Designing a minibinder against CyaY

The target is the iron donor protein CyaY from a Deltaproteobacteria bacterium.

Target sequence: MSMNEPQFRALVAAALSQIFEQLDALETDDLDPVLSDGVLTCSFEGGGTFVLSQQVPARELWLSANFTAWHFCWDDAQKSWTERDSKEPMAPLLSRLFAEKLKRPVRLTA

Starting binder sequence: SEEAVLDALGRHQIAILDAAEADPDADEEEVRRLIREVYDETKRRMGDGFSARSHELHGQLRFTADVVADNLFRRKRRRRQ

The predicted pose of the binder on its target:
């Protein structure tokens, strides 16, 4: 059974808010996260943008970073988001991408 | 495949916005026109052969691009002096 839209929107809102708050708490001039309308836009001082956005018809979170795309689905057994094809967990993937981009350790949970 | 076309569209739109952010002379109206043209062209290529779900995803990707553009040009206006 596919997840219904209200369930999906609630899970997405929690994930995006948690990620936004953790990024905002870094309090660095090198990163400007903005969460609006189901879209988390992360602009970097050195250039480039990461975008994590809800894609309601697909029931997925889509990440665009470094000209690459990932599609995360909710895994109810693990209570976490995992990439649709590779099964890579979202939080460690985001942590790696942000750490590489900011050149400092980043540990995100979602 | 339908998913491949939509995935490429999403990546392409963000790449356009990244290039615009890096360009100090970027004109907001021109960037938004380019985004609109790419989405309209993709819509035409999709035609009636793509599922209703794919057409909904197309609209969500356009909405996403508009939100990113809003943020980008708001940042540029704050940085321009």
């Amino acid at each position: 059974m596919s997840m219904n839209e209200p369930q999906f929107r609630a899970l997405v809102a929690a994930a995006l808010s948690q990620i936004f708050e953790q990024l905002d708490a870094l309090e660095t001039d090198d990163l400007d996260p903005v969460l609006s309308d189901g879209v988390l836009t992360c602009s970097f001082e050195g250039g480039g943008t990461f975008v994590l956005s809800q894609q309601v018809p697909a029931r997925e979170l889509w990440l665009s970073a470094n000209f690459t795309a990932w599609h995360f689905c909710w895994d109810d057994a693990q209570k976490s988001w995992t990439e649709r094809d590779s099964k890579e967990p979202m939080a460690p993937l985001l942590s790696r991408l942000f750490a590489e981009k900011l050149k400092r350790p980043v540990r995100l949970t979602a | 495949s339908e998913e491949a076309v939509l995935d490429a569209l999403g990546r392409h739109q963000i790449a356009i916005l990244d290039a615009a952010e890096a360009d100090p002379d970027a004109d907001e109206e021109e960037v938004r026109r380019l985004i609109r043209e790419v989405y309209d062209e993709t819509k035409r290529r999709m035609g009636d052969g793509f599922s209703a779900r794919s057409h909904e995803l197309h609209g969500q990707l356009r909405f996403t691009a508009d939100v990113v553009a809003d943020n980008l040009f708001r940042r540029k206006r704050r940085r321009r002096q």

All structures and binding outcomes here are computed predictions, and none is an experimental measurement.

1. Binder Ile14, in helix 1, rests against target Val51 and Ser64. Does Ile14Thr weaken or strengthen the predicted association? It weakens it, so the starting design remains the parent sequence, the best so far. Thr14 hydrogen-bonds to Ser64 but loses Val51, suggesting that the new bond does not repay the lost hydrophobic contact.

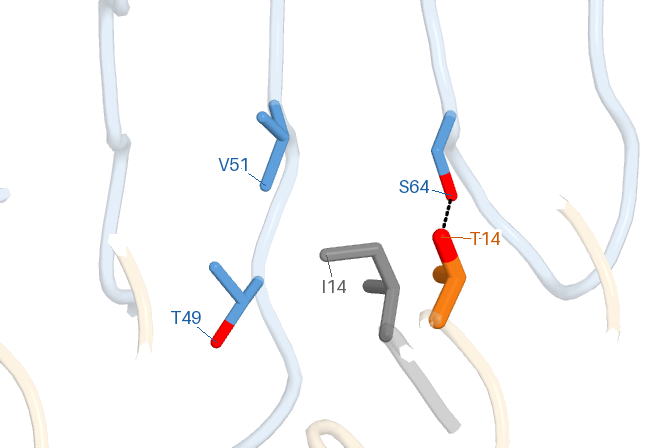
Ile14Thr, with the old side chain gray, the new one orange, and target Thr49, Val51 and Ser64 blue. Each close-up shows one of several predicted models, with close polar atoms joined by dashes; the discussion ignores those that don't recur across predictions.

2. Binder Val67, in helix 3, touches target Val39. Should Val67Trp be avoided? Yes, predicted binding drops sharply. The design cannot be placed reliably on the target, perhaps because the bulky indole does not fit where valine sits.

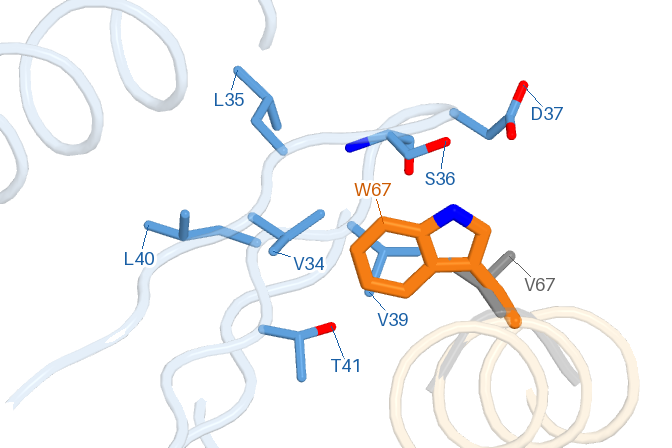
Val67Trp, overlaid on the parent's pose, near target Ser36, Asp37 and Val39.

3. In binder helix 3, Val68 touches target Val51, while Arg75 forms a salt bridge with target Asp32 and meets Ser43. If we introduce Val68Ala + Arg75Ile, does predicted binding go down? No, it goes up, and this design becomes the parent sequence. Ala68 still reaches Val51, and Ile75 lies across target Asp32, Val34 and Ser43. Added nonpolar contact and reduced crowding may both help, but their shares cannot be separated here.

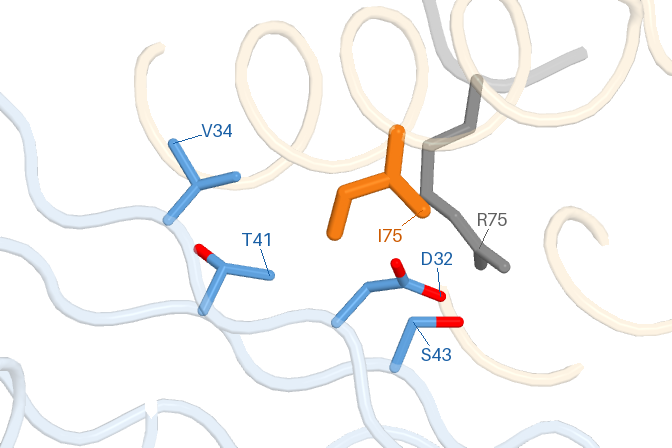
Arg75Ile beside target Asp32, Val34, Thr41 and Ser43.

4. Binder Asp18, in helix 1, hydrogen-bonds to the backbone and side chain of target Thr49. Could Asp18Leu cost the binder some of its grip? No, the modelled grip stays about the same, and the parent sequence is retained. Leu18 contacts target Gly48, Thr49 and Phe67, so hydrophobic burial may roughly offset the lost hydrogen bonds.

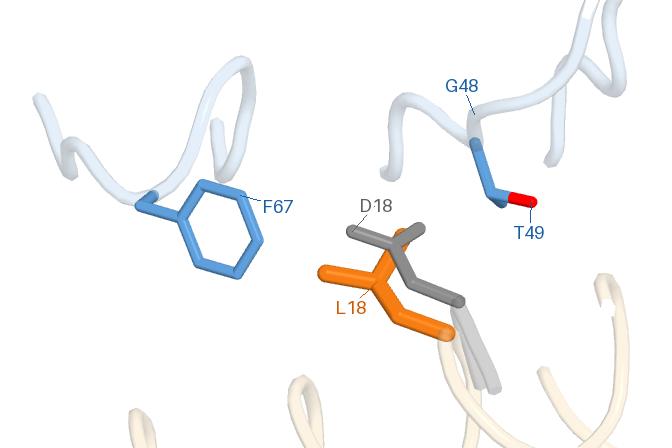
Asp18Leu beside target Gly48, Thr49 and Phe67.

5. Binder Arg78, late in helix 3, only grazes target Pro33 and Val34. Does Arg78Pro weaken or strengthen the computed association? It weakens it greatly. Pro78 makes no lasting contact, and neighboring binder Arg79 loses its bonds to target Asp32 and Ser43. Proline lacks a backbone amide hydrogen and probably distorts this end of the helix.

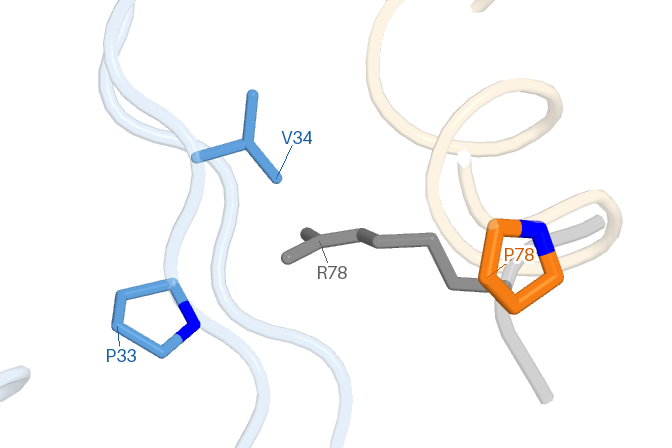
Arg78Pro near target Pro33 and Val34.

6. Binder Gly10, in helix 1, scarcely reaches target Ser64. Should Gly10Asn be avoided? No, it boosts predicted binding and joins the parent sequence. Asn10 leans against target Trp62 and hydrogen-bonds to Ser64, apparently filling a gap with a compact polar group.

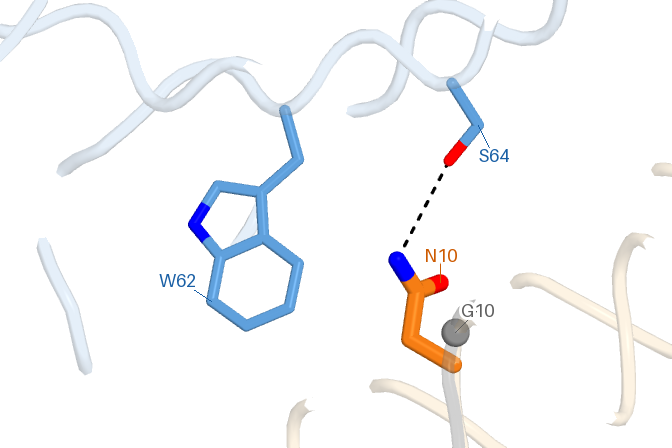
Gly10Asn beside target Trp62 and Ser64.

7. Binder Ala68 touches target Val51. If we introduce Ala68Ile, does predicted binding go down? Yes, it drops. Ile68 keeps that contact, but binder Asn10 loses its bond to target Ser64, and binder Thr64 and Asn71 lose contacts with target Val39. The larger, branched side chain may push the surfaces apart.

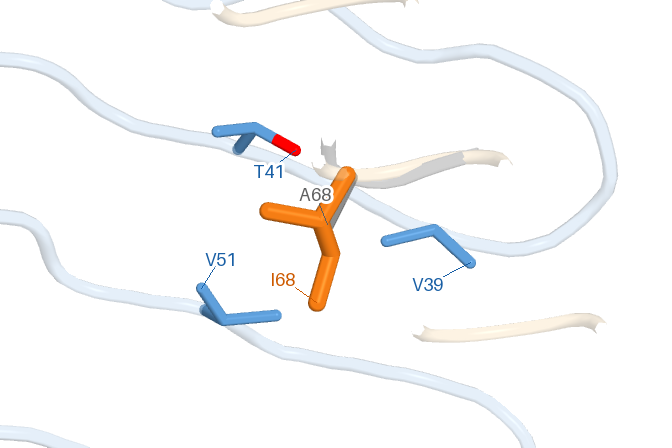
Ala68Ile beside target Val39, Thr41 and Val51.

8. Binder Ile75 covers target Asp32, Val34 and Ser43. Could Ile75Asn cost the binder some grip? Yes, the modelled grip loosens greatly. Asn75 hydrogen-bonds to Asp32 but gives up the rest of the patch, and binder Glu21 loses its bonds to target Ser43 and Gly48. Nonpolar coverage seems more valuable here than a polar partner for Asp32.

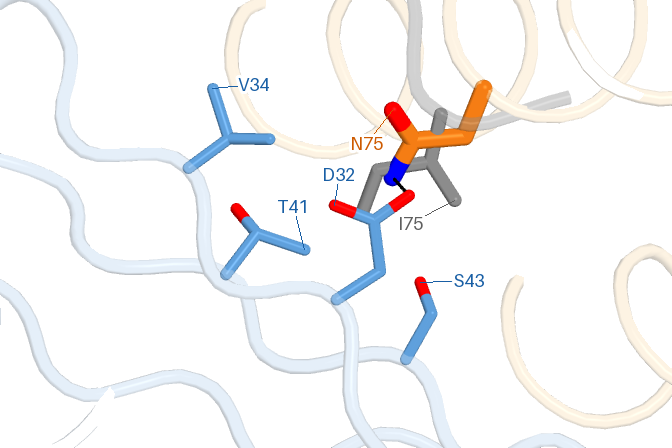
Ile75Asn beside target Asp32, Val34, Thr41 and Ser43.

9. Binder Arg53, in helix 3, hydrogen-bonds to the backbone of target Pro57 and touches Ala58. Does Arg53Tyr weaken or strengthen the predicted association? It does neither appreciably, so the parent sequence keeps arginine. Tyr53 lies against both target residues, plausibly an even trade of hydrogen bonding for ring contact.

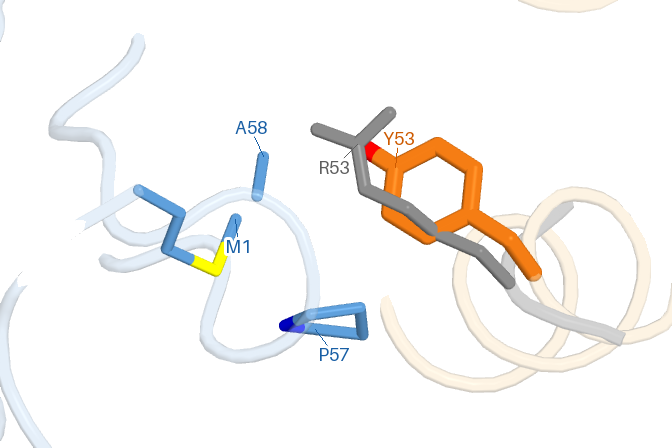
Arg53Tyr near target Met1, Pro57 and Ala58.

10. Binder Asp18 still hydrogen-bonds to target Thr49. With Asn10 now in the binder, should Asp18Leu be avoided? No, it boosts predicted binding and is carried forward. Leu18 meets target Thr49 and Phe67, whose methyl group and aromatic ring likely suit leucine. Only Gly10Asn distinguishes this from design 4, and the contacts do not explain the different outcome.

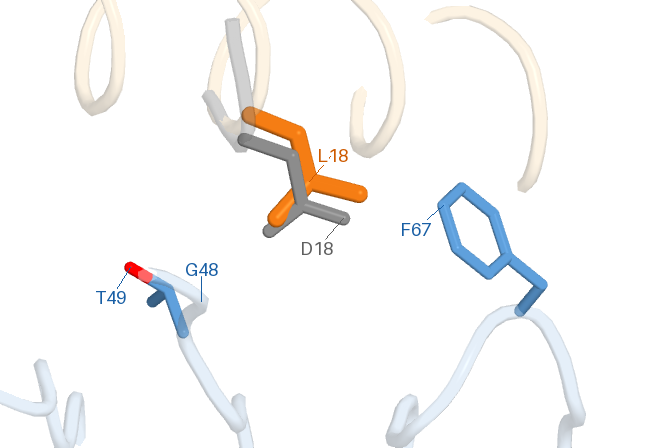
Asp18Leu with target Gly48, Thr49 and Phe67.

11. Binder Glu21, in helix 1, lies against target Gly47 and Gly48 and hydrogen-bonds to the latter's backbone, while binder Arg74, in helix 3, brushes target Ser36. If we introduce Glu21Val + Arg74Ile, does predicted binding go down? Yes, steeply. The binder adopts a different pose, and neither new residue holds a contact. Losing the glutamate's anchoring bond is a plausible cause, though neither substitution is tested alone.

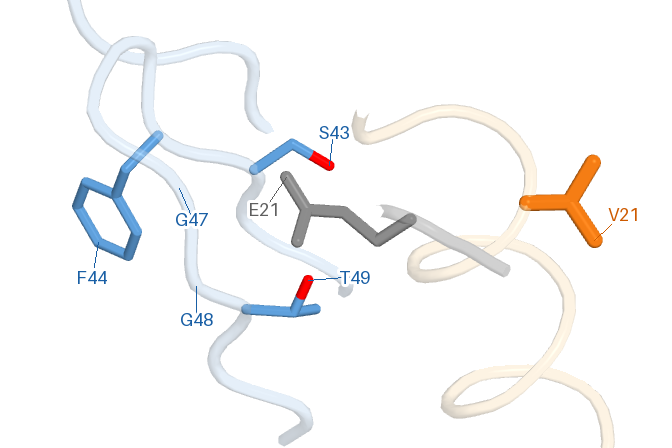
Glu21Val near target Ser43, Gly47, Gly48 and Thr49.

12. Binder Arg79, at the end of helix 3, forms a salt bridge with target Asp32. Could Arg79Lys cost some grip? Yes, the computed grip loosens. Lys79 keeps the charge but only skims target Asp32 and Phe44, suggesting that the bridge depends on arginine's reach and broad guanidinium group.

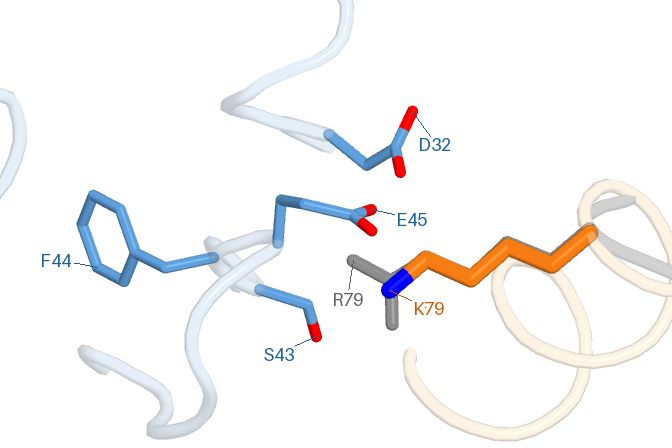
Arg79Lys near target Asp32, Ser43, Phe44 and Glu45.

13. In the current parent sequence, binder Asn10 touches target Trp62 without a steady bond to Ser64, and binder Asp66, in helix 3, has no regular target partner. Does Asn10Arg + Asp66Asn weaken or strengthen the predicted association? It weakens it. Arg10 contacts target Trp62 and Ala69 and hydrogen-bonds to Ser64, while Asn66 stays unengaged. These contacts do not explain the decline, which could reflect arginine's bulk or either change in charge.

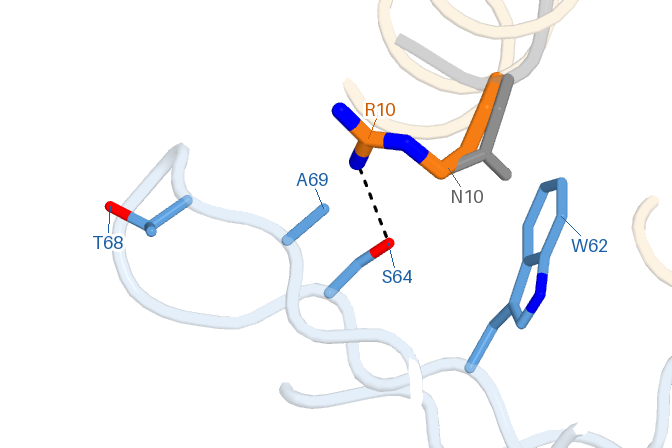
Asn10Arg beside target Trp62, Ser64, Thr68 and Ala69.

14. Binder Leu61, in helix 3, rests on target Trp62, while binder Ala68 now only grazes target Val39, Thr41 and Val51. Should Leu61Ile + Ala68Val be avoided? Yes, predicted binding drops. Ile61 retains Trp62 and Val68 meets Val51, but binder Ile14 loses its own contact with Val51. Crowding at position 68 would agree with design 7, though the altered branching at 61 may also matter.

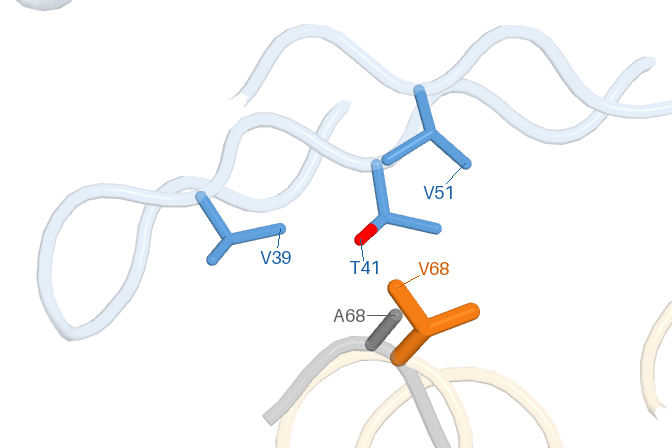
Ala68Val beside target Val39, Thr41 and Val51.

15. Binder Leu61 has target Trp62 as its main partner. If we introduce Leu61Trp, does predicted binding go down? Yes, by a wide margin. Trp61 still touches Trp62, so the contacts offer no clear explanation, but the large ring may fit only with strain.

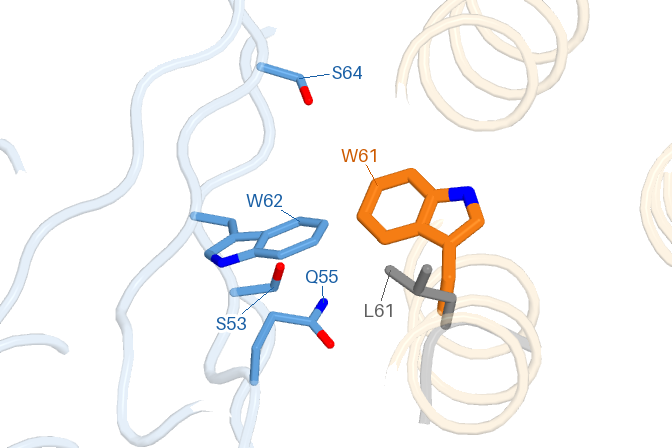
Leu61Trp beside target Ser53, Gln55, Trp62 and Ser64.

16. Binder Asn10 sits against target Trp62. Could Asn10Met cost some grip? Yes, the modelled grip loosens greatly. Met10 reaches target Trp62 and Ala69, but binder Ile14 and Glu21 lose close contact with target Val51 and Gly48, respectively. A long side chain may displace helix 1, and a penalty for length would also fit the design containing Arg10.

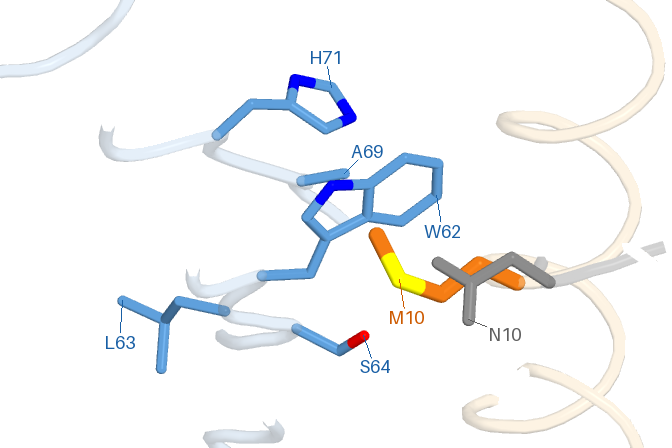
Asn10Met beside target Trp62, Ser64, Ala69 and His71.

17. Binder Gln60, in helix 3, contacts target Gln55 and Pro57. Does Gln60Leu weaken or strengthen the predicted association? It weakens it severely. No dependable bound arrangement emerges, so any reason is tentative, but a polar amide may suit the nearby target backbone better than a branched hydrocarbon does.

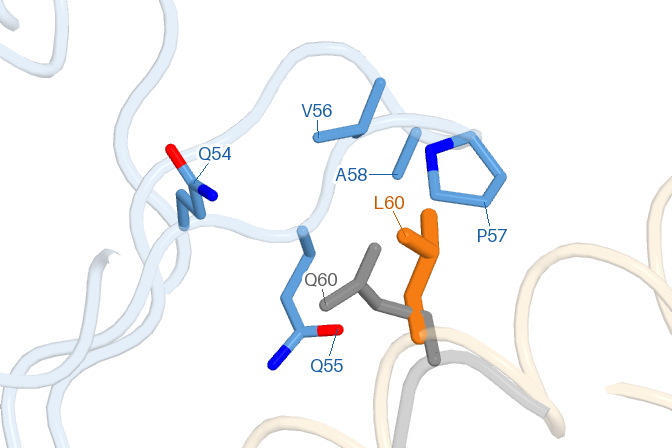
Gln60Leu, overlaid on the parent's pose, near target Gln55, Val56 and Pro57.

The best overall is design 10, carrying Gly10Asn + Asp18Leu + Val68Ala + Arg75Ile. It is predicted to bind far better than the starting design, and its interface is modelled with confidence.

Final binder sequence: SEEAVLDALNRHQIAILLAAEADPDADEEEVRRLIREVYDETKRRMGDGFSARSHELHGQLRFTADVAADNLFRIKRRRRQ

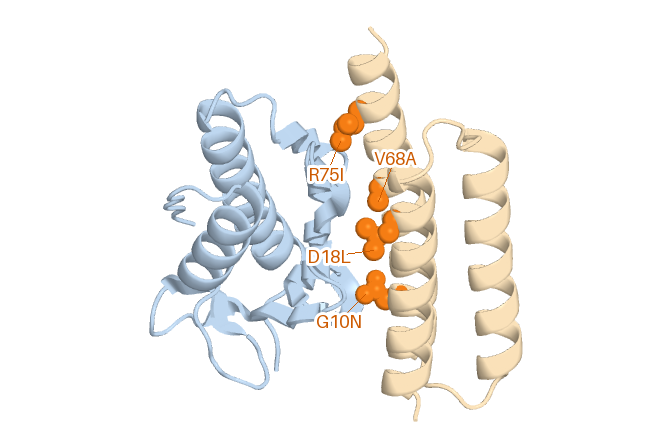
The final complex, with the target pale blue, the binder pale orange, and side chains that differ from the start as orange spheres.

On binder helix 1, the predictions favor a compact asparagine at 10 beside target Trp62, a hydrophobic isoleucine at 14 against target Val51 and, once Asn10 is present, leucine at 18 against target Thr49 and Phe67. Binder Glu21 appears worth keeping for its bond to the backbone of target Gly48.

On binder helix 3, they favor glutamine at 60 by target Gln55 and Pro57, leucine at 61 on target Trp62, valine at 67 by target Val39, and a small alanine at 68. Farther along, they favor nonpolar isoleucine at 75 over target Val34 and arginine at 79 for target Asp32. Binder Thr64 and Asn71 supply hydrogen bonds but are never varied, and position 53 accepts arginine or tyrosine.

The predictions disfavor tryptophan at binder positions 61 and 67, long side chains at 10, extra bulk at 68, small polar residues at 14 and 75, leucine at 60, proline at 78 and lysine at 79.